A nanobody against a DUF3024 domain

A proline, set between a lysine and a phenylalanine in a loop, marks the site considered here on a DUF3024 domain-containing protein from Saprospirales. The same surface includes a tryptophan-bearing strand, an acidic stretch of helix and a second loop carrying a tyrosine. All structures and outcomes below express how a computational model sees the interface, and none comes from an experiment.

The target sequence is: MKSKDIQKGTTPEQAHELLYKYHEFIRPPEEIRNKLDIGYSFDGRYIEFFEIRPDWTDKTIIRHHPYAKIRYVKAHGVWRLFWRRASGKWETYKPFPESSDLGDLLEVIDEDSYGCFKG

The starting nanobody is: EVQLVESGGGLVQPGGSLRLSCTASGMIHSINVMGWYRQAPGNQRELAATITSRGKPIYADSVKGRFTISRDKNTVYLQMNSLKPEDTAVYYCHLFDVISPNDAIDYWGQGTQVTVSS

Predicted starting complex, target first:
Amino acid sequence: MKSKDIQKGTTPEQAHELLYKYHEFIRPPEEIRNKLDIGYSFDGRYIEFFEIRPDWTDKTIIRHHPYAKIRYVKAHGVWRLFWRRASGKWETYKPFPESSDLGDLLEVIDEDSYGCFKG
Amino acid sequence: EVQLVESGGGLVQPGGSLRLSCTASGMIHSINVMGWYRQAPGNQRELAATITSRGKPIYADSVKGRFTISRDKNTVYLQMNSLKPEDTAVYYCHLFDVISPNDAIDYWGQGTQVTVSS
């Protein structure tokens, strides 16, 4: 029996708690959140991370600036990572495009070694 | 113009070893990632390994412990040990050249065939 065939990596069910804890870890201190916060959404398949800021001309308008997107591919049991180019296009993050372990992708986004996510 | 030249593919028996190399030439920015993707017949192209200009490697799960990526300036090497039939693929050198924040260019080599067959 192949061990890989019975080991699934991070499932969408497990991802809910991982994302909650990860988000708590990366959020700015409470006292600056009115100027810059971090949010995410997850619908069971698509994760999107975004910065949350007031519009710099009208502070009553709150803007979300997406910087990373992750898609679960059920057929292969993997998560795929996308980055947003300066043009506004979403593309596969070719330096590390996918992993069965969602945490690996979160770590890549966090390091942002190449300025591709929060440049 | 940036060009990637690969070498080192071939036919080996299961358990054997091969060493791929790829040299990038042209105007390349200081921040970049080189690596190897592979594509078996009927499959999508998938990552095998990458390495930054500062030498930090990342491996796909399927090759960890068997493949070692290394780099000397603009030449990247992939040492493939304990080869299995499922490693049979065309291996493409990849350069991810970071131009500025949120902007990069992908360059691809021509591919080199690796066949693992008894």

Numbering runs sequentially along each chain, without an antibody scheme. Each variant is made from, and compared with, the best design up to that point, called the working design. All replacements are in the binder, and both chains happen to have an F96.

The first variant combines P101T and N102V in CDR3 and is predicted to be severely damaging. In the starting design, binder P101 rests against target G119, while N102 hydrogen-bonds to the backbones of target R84, A86, G115 and C116. With the replacements, no reliable binding pose emerges. A β-branched valine may distort this backbone pairing, or the loop may miss the rigidity of proline.

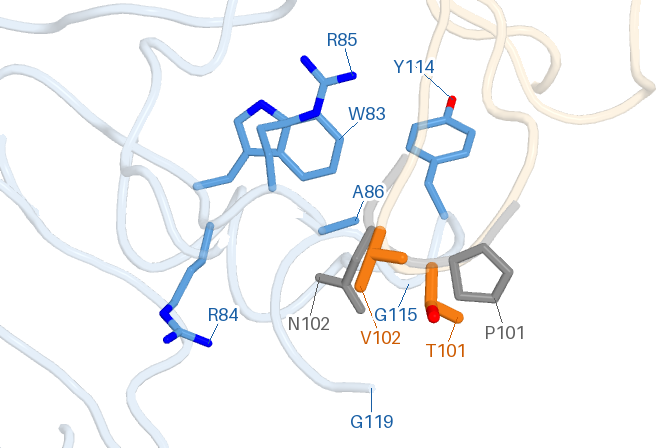
P101T and N102V beside target R84, A86, G115 and G119, with old side chains gray, new ones orange and target residues blue. The close-ups each come from a single predicted structure, whose polar contacts are dashed; the description keeps to bonds found in a majority of the models.

I31V in CDR1, together with K56R in CDR2, is predicted to be tolerated. Valine lies against target Y114 as isoleucine does, and arginine preserves the salt bridge to target E111. Both replacements conserve the existing chemistry and bring no gain, so neither is kept.

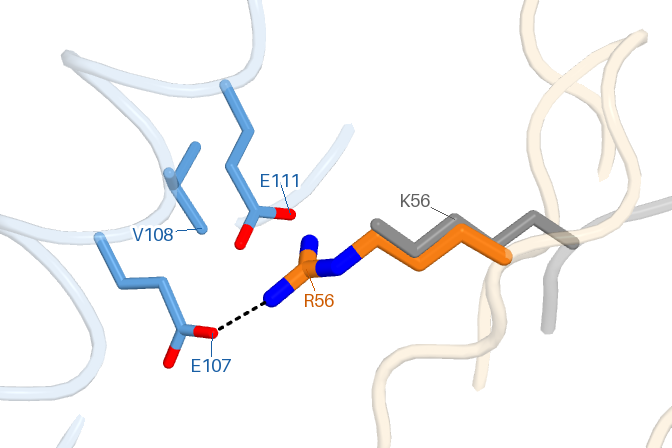
K56R near target E107, V108 and E111.

Pairing I58V in CDR2 with F96V in CDR3 is predicted to be highly damaging. Binder I58 originally touches target F96, and the binder's own F96 nestles among target W83, Y93, P95 and C116. The variant cannot be placed with confidence. Both side chains shrink, and valine seems especially unlikely to fill the space of the aromatic ring, though the two effects are not separated.

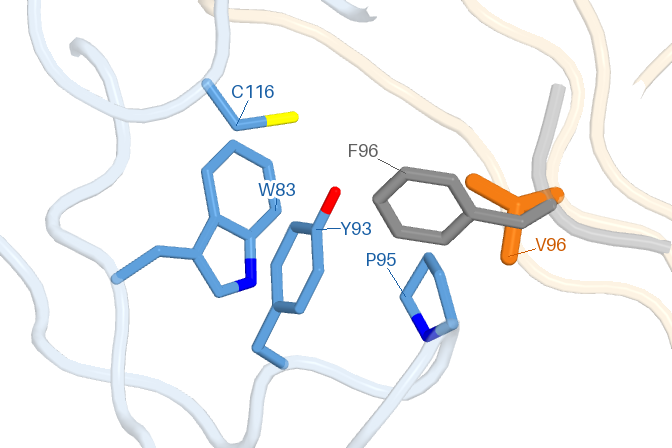
F96V laid onto the earlier pose, with target W83, Y93, P95 and C116.

The CDR3 replacements V98L and N102R are predicted to be tolerated. Position 98 trades a glancing contact with target Y114 for equally faint ones with G115 and C116. Arginine retains the backbone pairing with target A86 and G115 and lies along R85, but it gives up the asparagine's side-chain hydrogen bonds and approaches the like charge of R84. Binder P101 also leaves target G119. The asparagine thus appears dispensable, but the working design stays as it is.

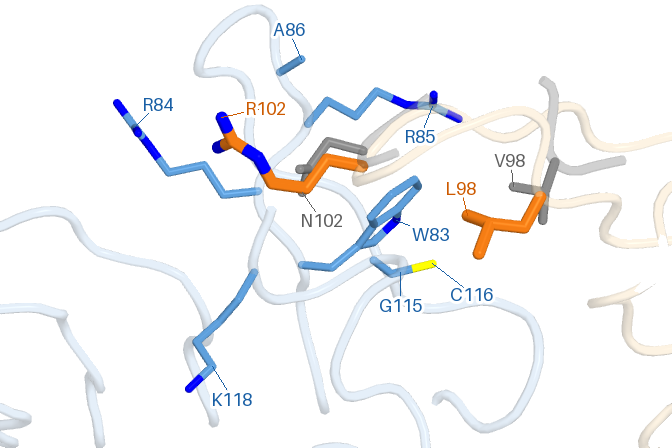
V98L and N102R near target R84, R85, A86, G115 and C116.

T52F in CDR2 with F96I in CDR3 is predicted to be severely damaging. The small binder T52 sits against target Y114 beforehand, and no dependable pose remains afterwards. Phenylalanine could crowd that contact. However, this is also another collapse accompanying loss of the ring at binder position 96, which suggests that hydrophobicity alone is insufficient beside target W83 and P95.

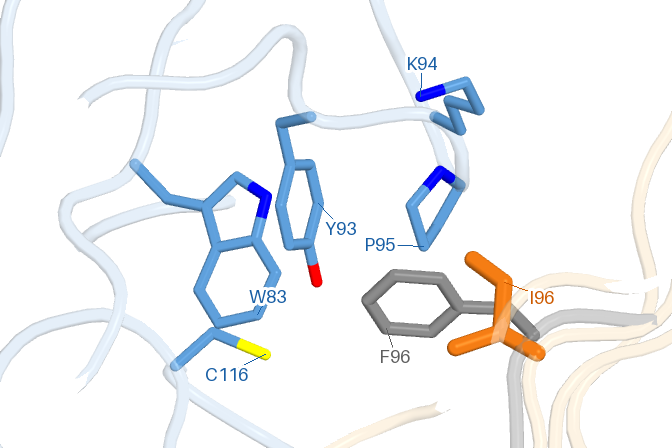
F96I superposed on the earlier pose, among target W83, Y93, P95 and C116.

For V33I in CDR1 and T50V in CDR2, the predicted effect is strongly damaging. Binder V33 contacts target P95 and Y114, while T50 touches P95 and hydrogen-bonds to its backbone. The variant has no convincing pose. Valine lacks threonine's hydroxyl and isoleucine adds bulk beside the same proline, so either could upset a close fit.

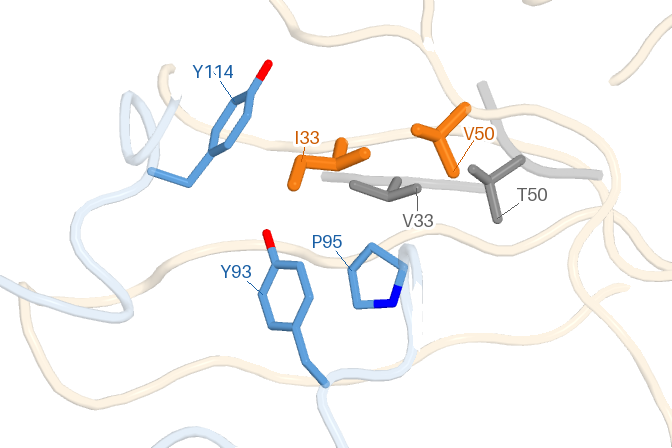
V33I and T50V beside target Y93, P95 and Y114.

Introducing two tryptophans, I58W and A104W, is predicted to be very damaging. Binder A104, in CDR3, normally lies against target W83 while its backbone bonds to R85. An indole there would plausibly push the chains apart, although the other tryptophan might also clash near target F96. The model finds no trustworthy arrangement.

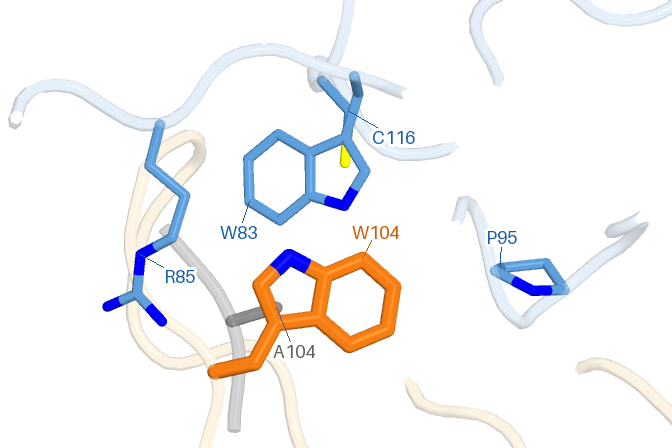
A104W with target W83, R85, P95 and C116.

V33S with the CDR2 replacement R54K is predicted to be advantageous. Serine keeps the contact with target Y114 and releases P95, while binder F96 and V98 now both settle against Y114. Position 54 has no persistent partner before or after. A smaller residue at 33 may let CDR3 close around the tyrosine, but a contribution from lysine cannot be excluded. Both replacements enter the working design.

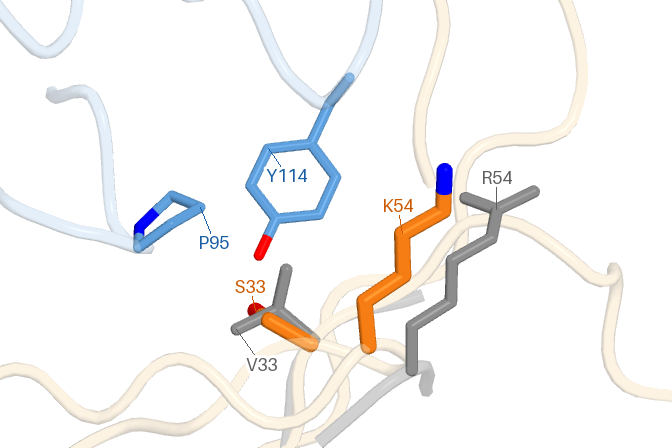
V33S and R54K, shown with target P95 and Y114.

Reversing one of these with S33V, while adding D103W in CDR3, is predicted to be severely damaging. Binder S33 touches target Y114 and D103 forms a salt bridge with target R85, whereas the variant yields no credible complex. Since valine at 33 supports a pose in the starting design, suspicion falls more on exchanging a small acid for a bulky ring.

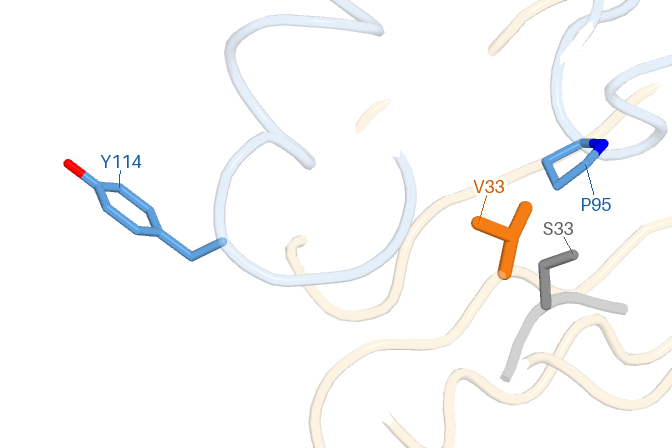
S33V next to target P95 and Y114.

S33D and A104I together are also predicted to be heavily damaging. Aspartate brings a charge to the largely nonpolar surroundings of target P95 and Y114, and isoleucine enlarges the side chain facing target W83. Either could explain why the pose becomes uncertain, although enlargement at 104 has now twice coincided with that result.

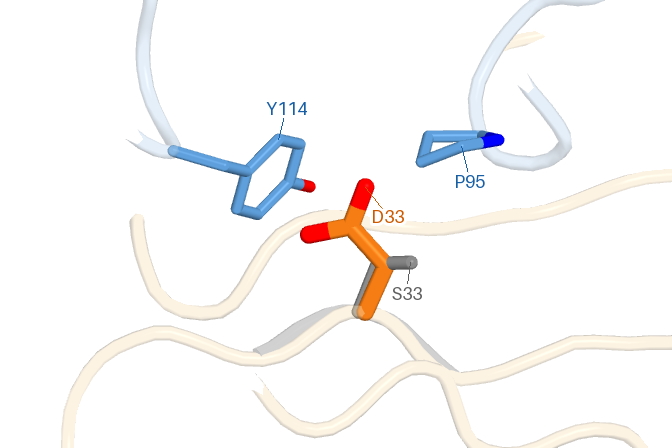
S33D placed on the earlier pose, beside target P95 and Y114.

The combination of V98K and N102R is predicted to be damaging. Lysine keeps the valine's contact with target Y114, bonds to its backbone and reaches C116. Arginine, however, retains only the interactions with target A86, losing those with R84, G115 and C116, and binder P101 leaves G119. Because N102R is tolerated alongside V98L in an earlier background, the lysine, or two added positive charges near target R84 and R85, may be responsible.

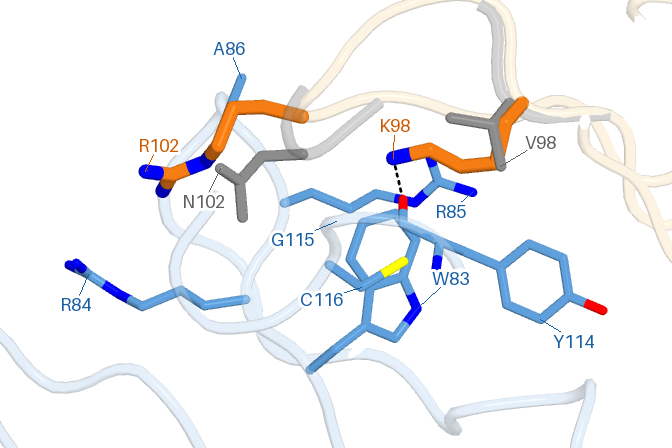
V98K and N102R with target R84, R85, A86, Y114 and C116.

I58Y with N102G is predicted to be advantageous. Tyrosine maintains the contact with target F96 and extends to V108, while binder K56 gains a salt bridge to target E107. In the framework, L47 meets target F96 and D61 bonds to the backbone of target S100. Glycine preserves only the backbone pairing with target A86, which suggests that this is the important interaction at 102. Both replacements are carried forward, with their separate shares unknown.

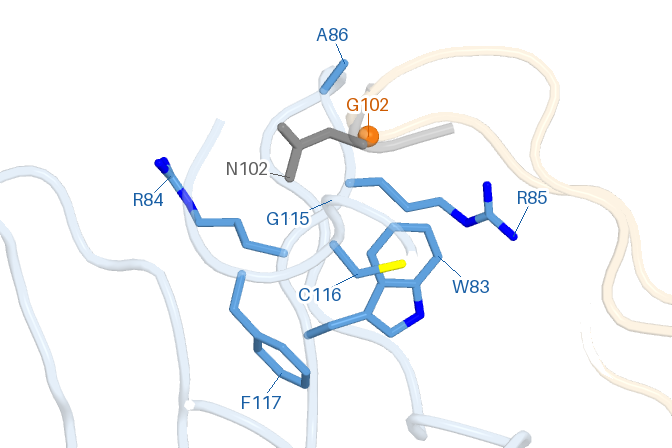
N102G near target R84, A86, G115 and C116.

On its own, K56R is predicted to be tolerated. Both lysine and arginine bridge target E107 and E111, and arginine adds some packing against E111. Either positive side chain seems to satisfy this acidic helix, and the working design retains lysine.

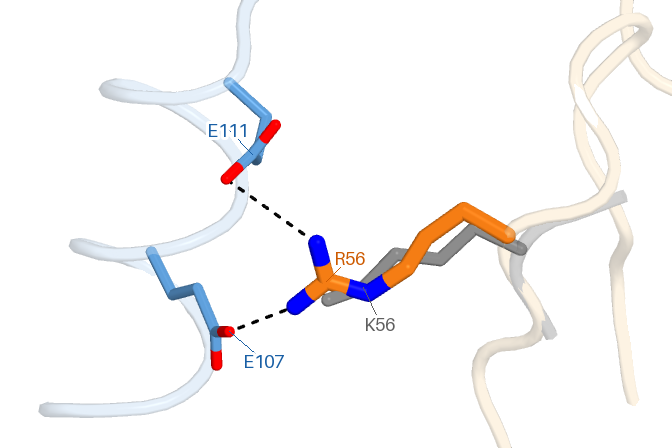
K56R with target E107 and E111.

When N32I in CDR1 accompanies K56R, the pair is predicted to be advantageous. Binder N32 only grazes target Y114, whereas isoleucine presses against both P95 and Y114. Arginine keeps its salt bridges and also lies across target F96 and V108. The pose shifts, bringing binder T52 onto target P95 and Y58 onto P97 and E98. In exchange, binder I31 leaves target Y114, L47 leaves F96, and Y37 loses its bond to the K94 backbone. Since K56R alone is neutral, the gain probably depends on the hydrophobic isoleucine, perhaps acting with arginine. Both are retained.

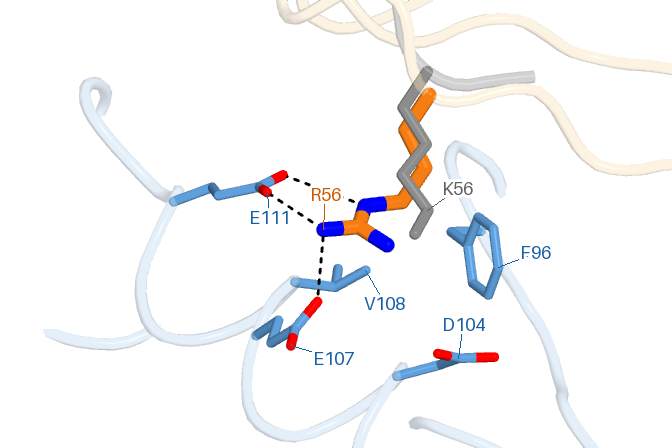
K56R near target F96, V108, E107 and E111, with the old binder laid onto the new pose.

The single replacement S33L is predicted to be severely damaging. In the shifted pose, serine sits against target P95, and with leucine no reliable pose is found. Here the effect belongs to one position, and the simplest interpretation is that there is too little room beside the proline for a large side chain.

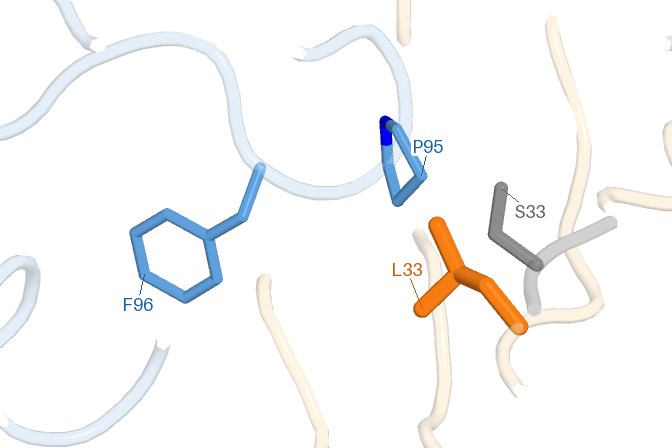
S33L beside target P95 and F96.

S30R in CDR1 and V98L in CDR3 are together predicted to be advantageous. Both original residues touch target Y114. Afterwards, leucine rests on target G115, and arginine only brushes D112, Y114 and G115. Binder D103 regains a salt bridge with target R85, while H94 loses contact with target K94. These modest exchanges do not clearly explain the gain, but both replacements join the working design.

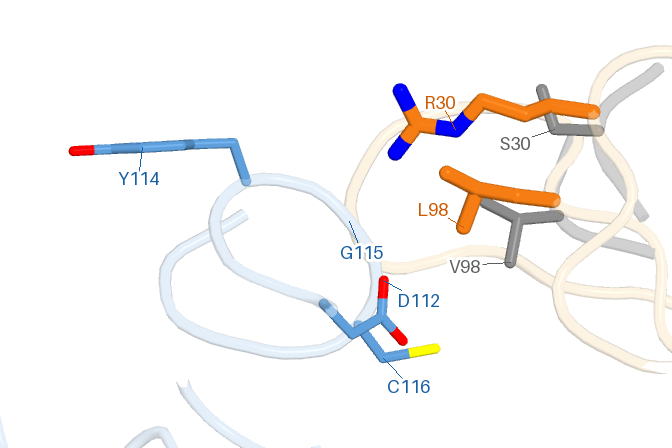
S30R and V98L near target D112, Y114, G115 and C116.

F96Y with P101L is predicted to be tolerated. Tyrosine keeps the contact with target P95, adds K94, and hydrogen-bonds to W83 where phenylalanine packs against it. Leucine firms up a faint contact with target G119. Elsewhere, binder I32 gains target Y93 and T52 loses P95. The contrast with the valine and isoleucine variants supports a preference for an aromatic ring at binder position 96. With no net benefit, neither replacement is adopted.

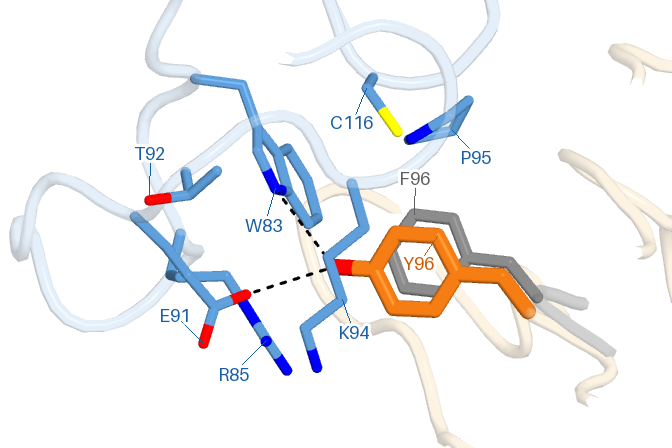
F96Y among target W83, K94 and P95.

S100G, alone in CDR3, is predicted to be advantageous. Neither serine nor glycine makes lasting contact with the target, so the effect is presumably indirect, perhaps through greater freedom of the loop backbone. Binder I32 gains target D112 and K54 bonds to the backbone of target E111, although the bridge from binder D103 to target R85 disappears. The glycine is kept.

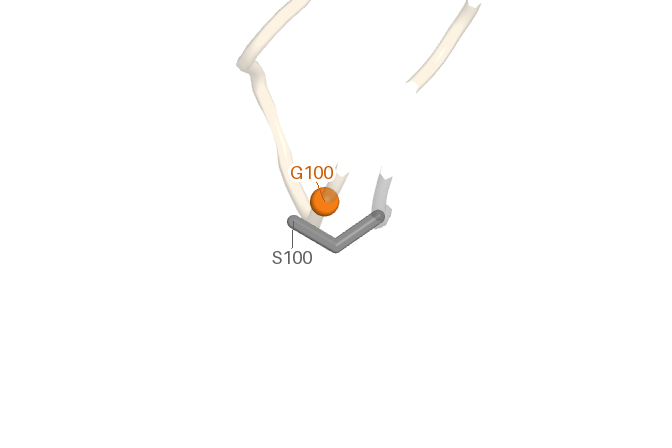
S100G, with no target residue near enough to be drawn.

R30I with Y58L is predicted to be damaging. In the working design, R30 now hydrogen-bonds to the backbone of target Y114, and isoleucine can only pack against that residue. Leucine retains target F96 and P97 but falls short of the tyrosine's contact with E98. Binder I32, T52 and K54 find other partners, while R56 loses target V108. The lost hydrogen bond and the shorter reach are both plausible causes, and the variant is set aside.

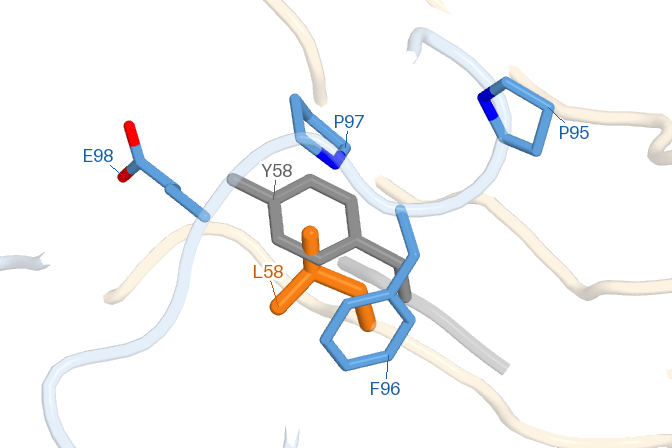
Y58L with target P95, F96, P97 and E98.

The best design overall therefore carries S30R, N32I, V33S, R54K, K56R, I58Y, V98L, S100G and N102G. Its modelled interface is confident, and it is predicted to be far better than the start.

Its sequence is: EVQLVESGGGLVQPGGSLRLSCTASGMIHRIISMGWYRQAPGNQRELAATITSKGRPYYADSVKGRFTISRDKNTVYLQMNSLKPEDTAVYYCHLFDLIGPGDAIDYWGQGTQVTVSS

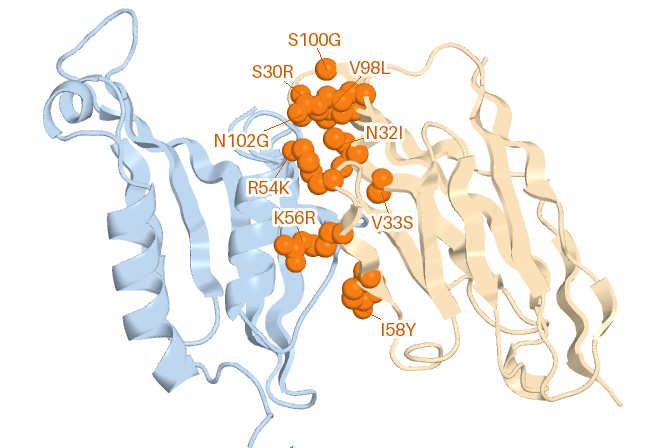
The final complex, with the target pale blue, the binder pale orange and side chains that differ from the start as orange spheres.

The predictions favor a binder that closely surrounds target P95, using a hydrophobic residue at 32, a small one at 33, threonines at 50 and 52, and an aromatic ring at 96 that also meets target W83. Along the neighboring target F96, P97 and E98, they favor tyrosine at 58, with a positive side chain at 56 facing target E107 and E111. Binder R30 and K54 supply hydrogen bonds to the target backbone. In CDR3, the preferred arrangement has leucine at 98 against target W83 and G115, glycines at 100 and 102, alanine at 104 to allow backbone bonding near target R85 and A86, and D106 paired with target K94. The clearest thing to avoid is bulk at 33. On the evidence of paired replacements only, the predictions also disfavor losing the ring at 96, enlarging 104, placing tryptophan at 103, and accumulating positive charge in CDR3.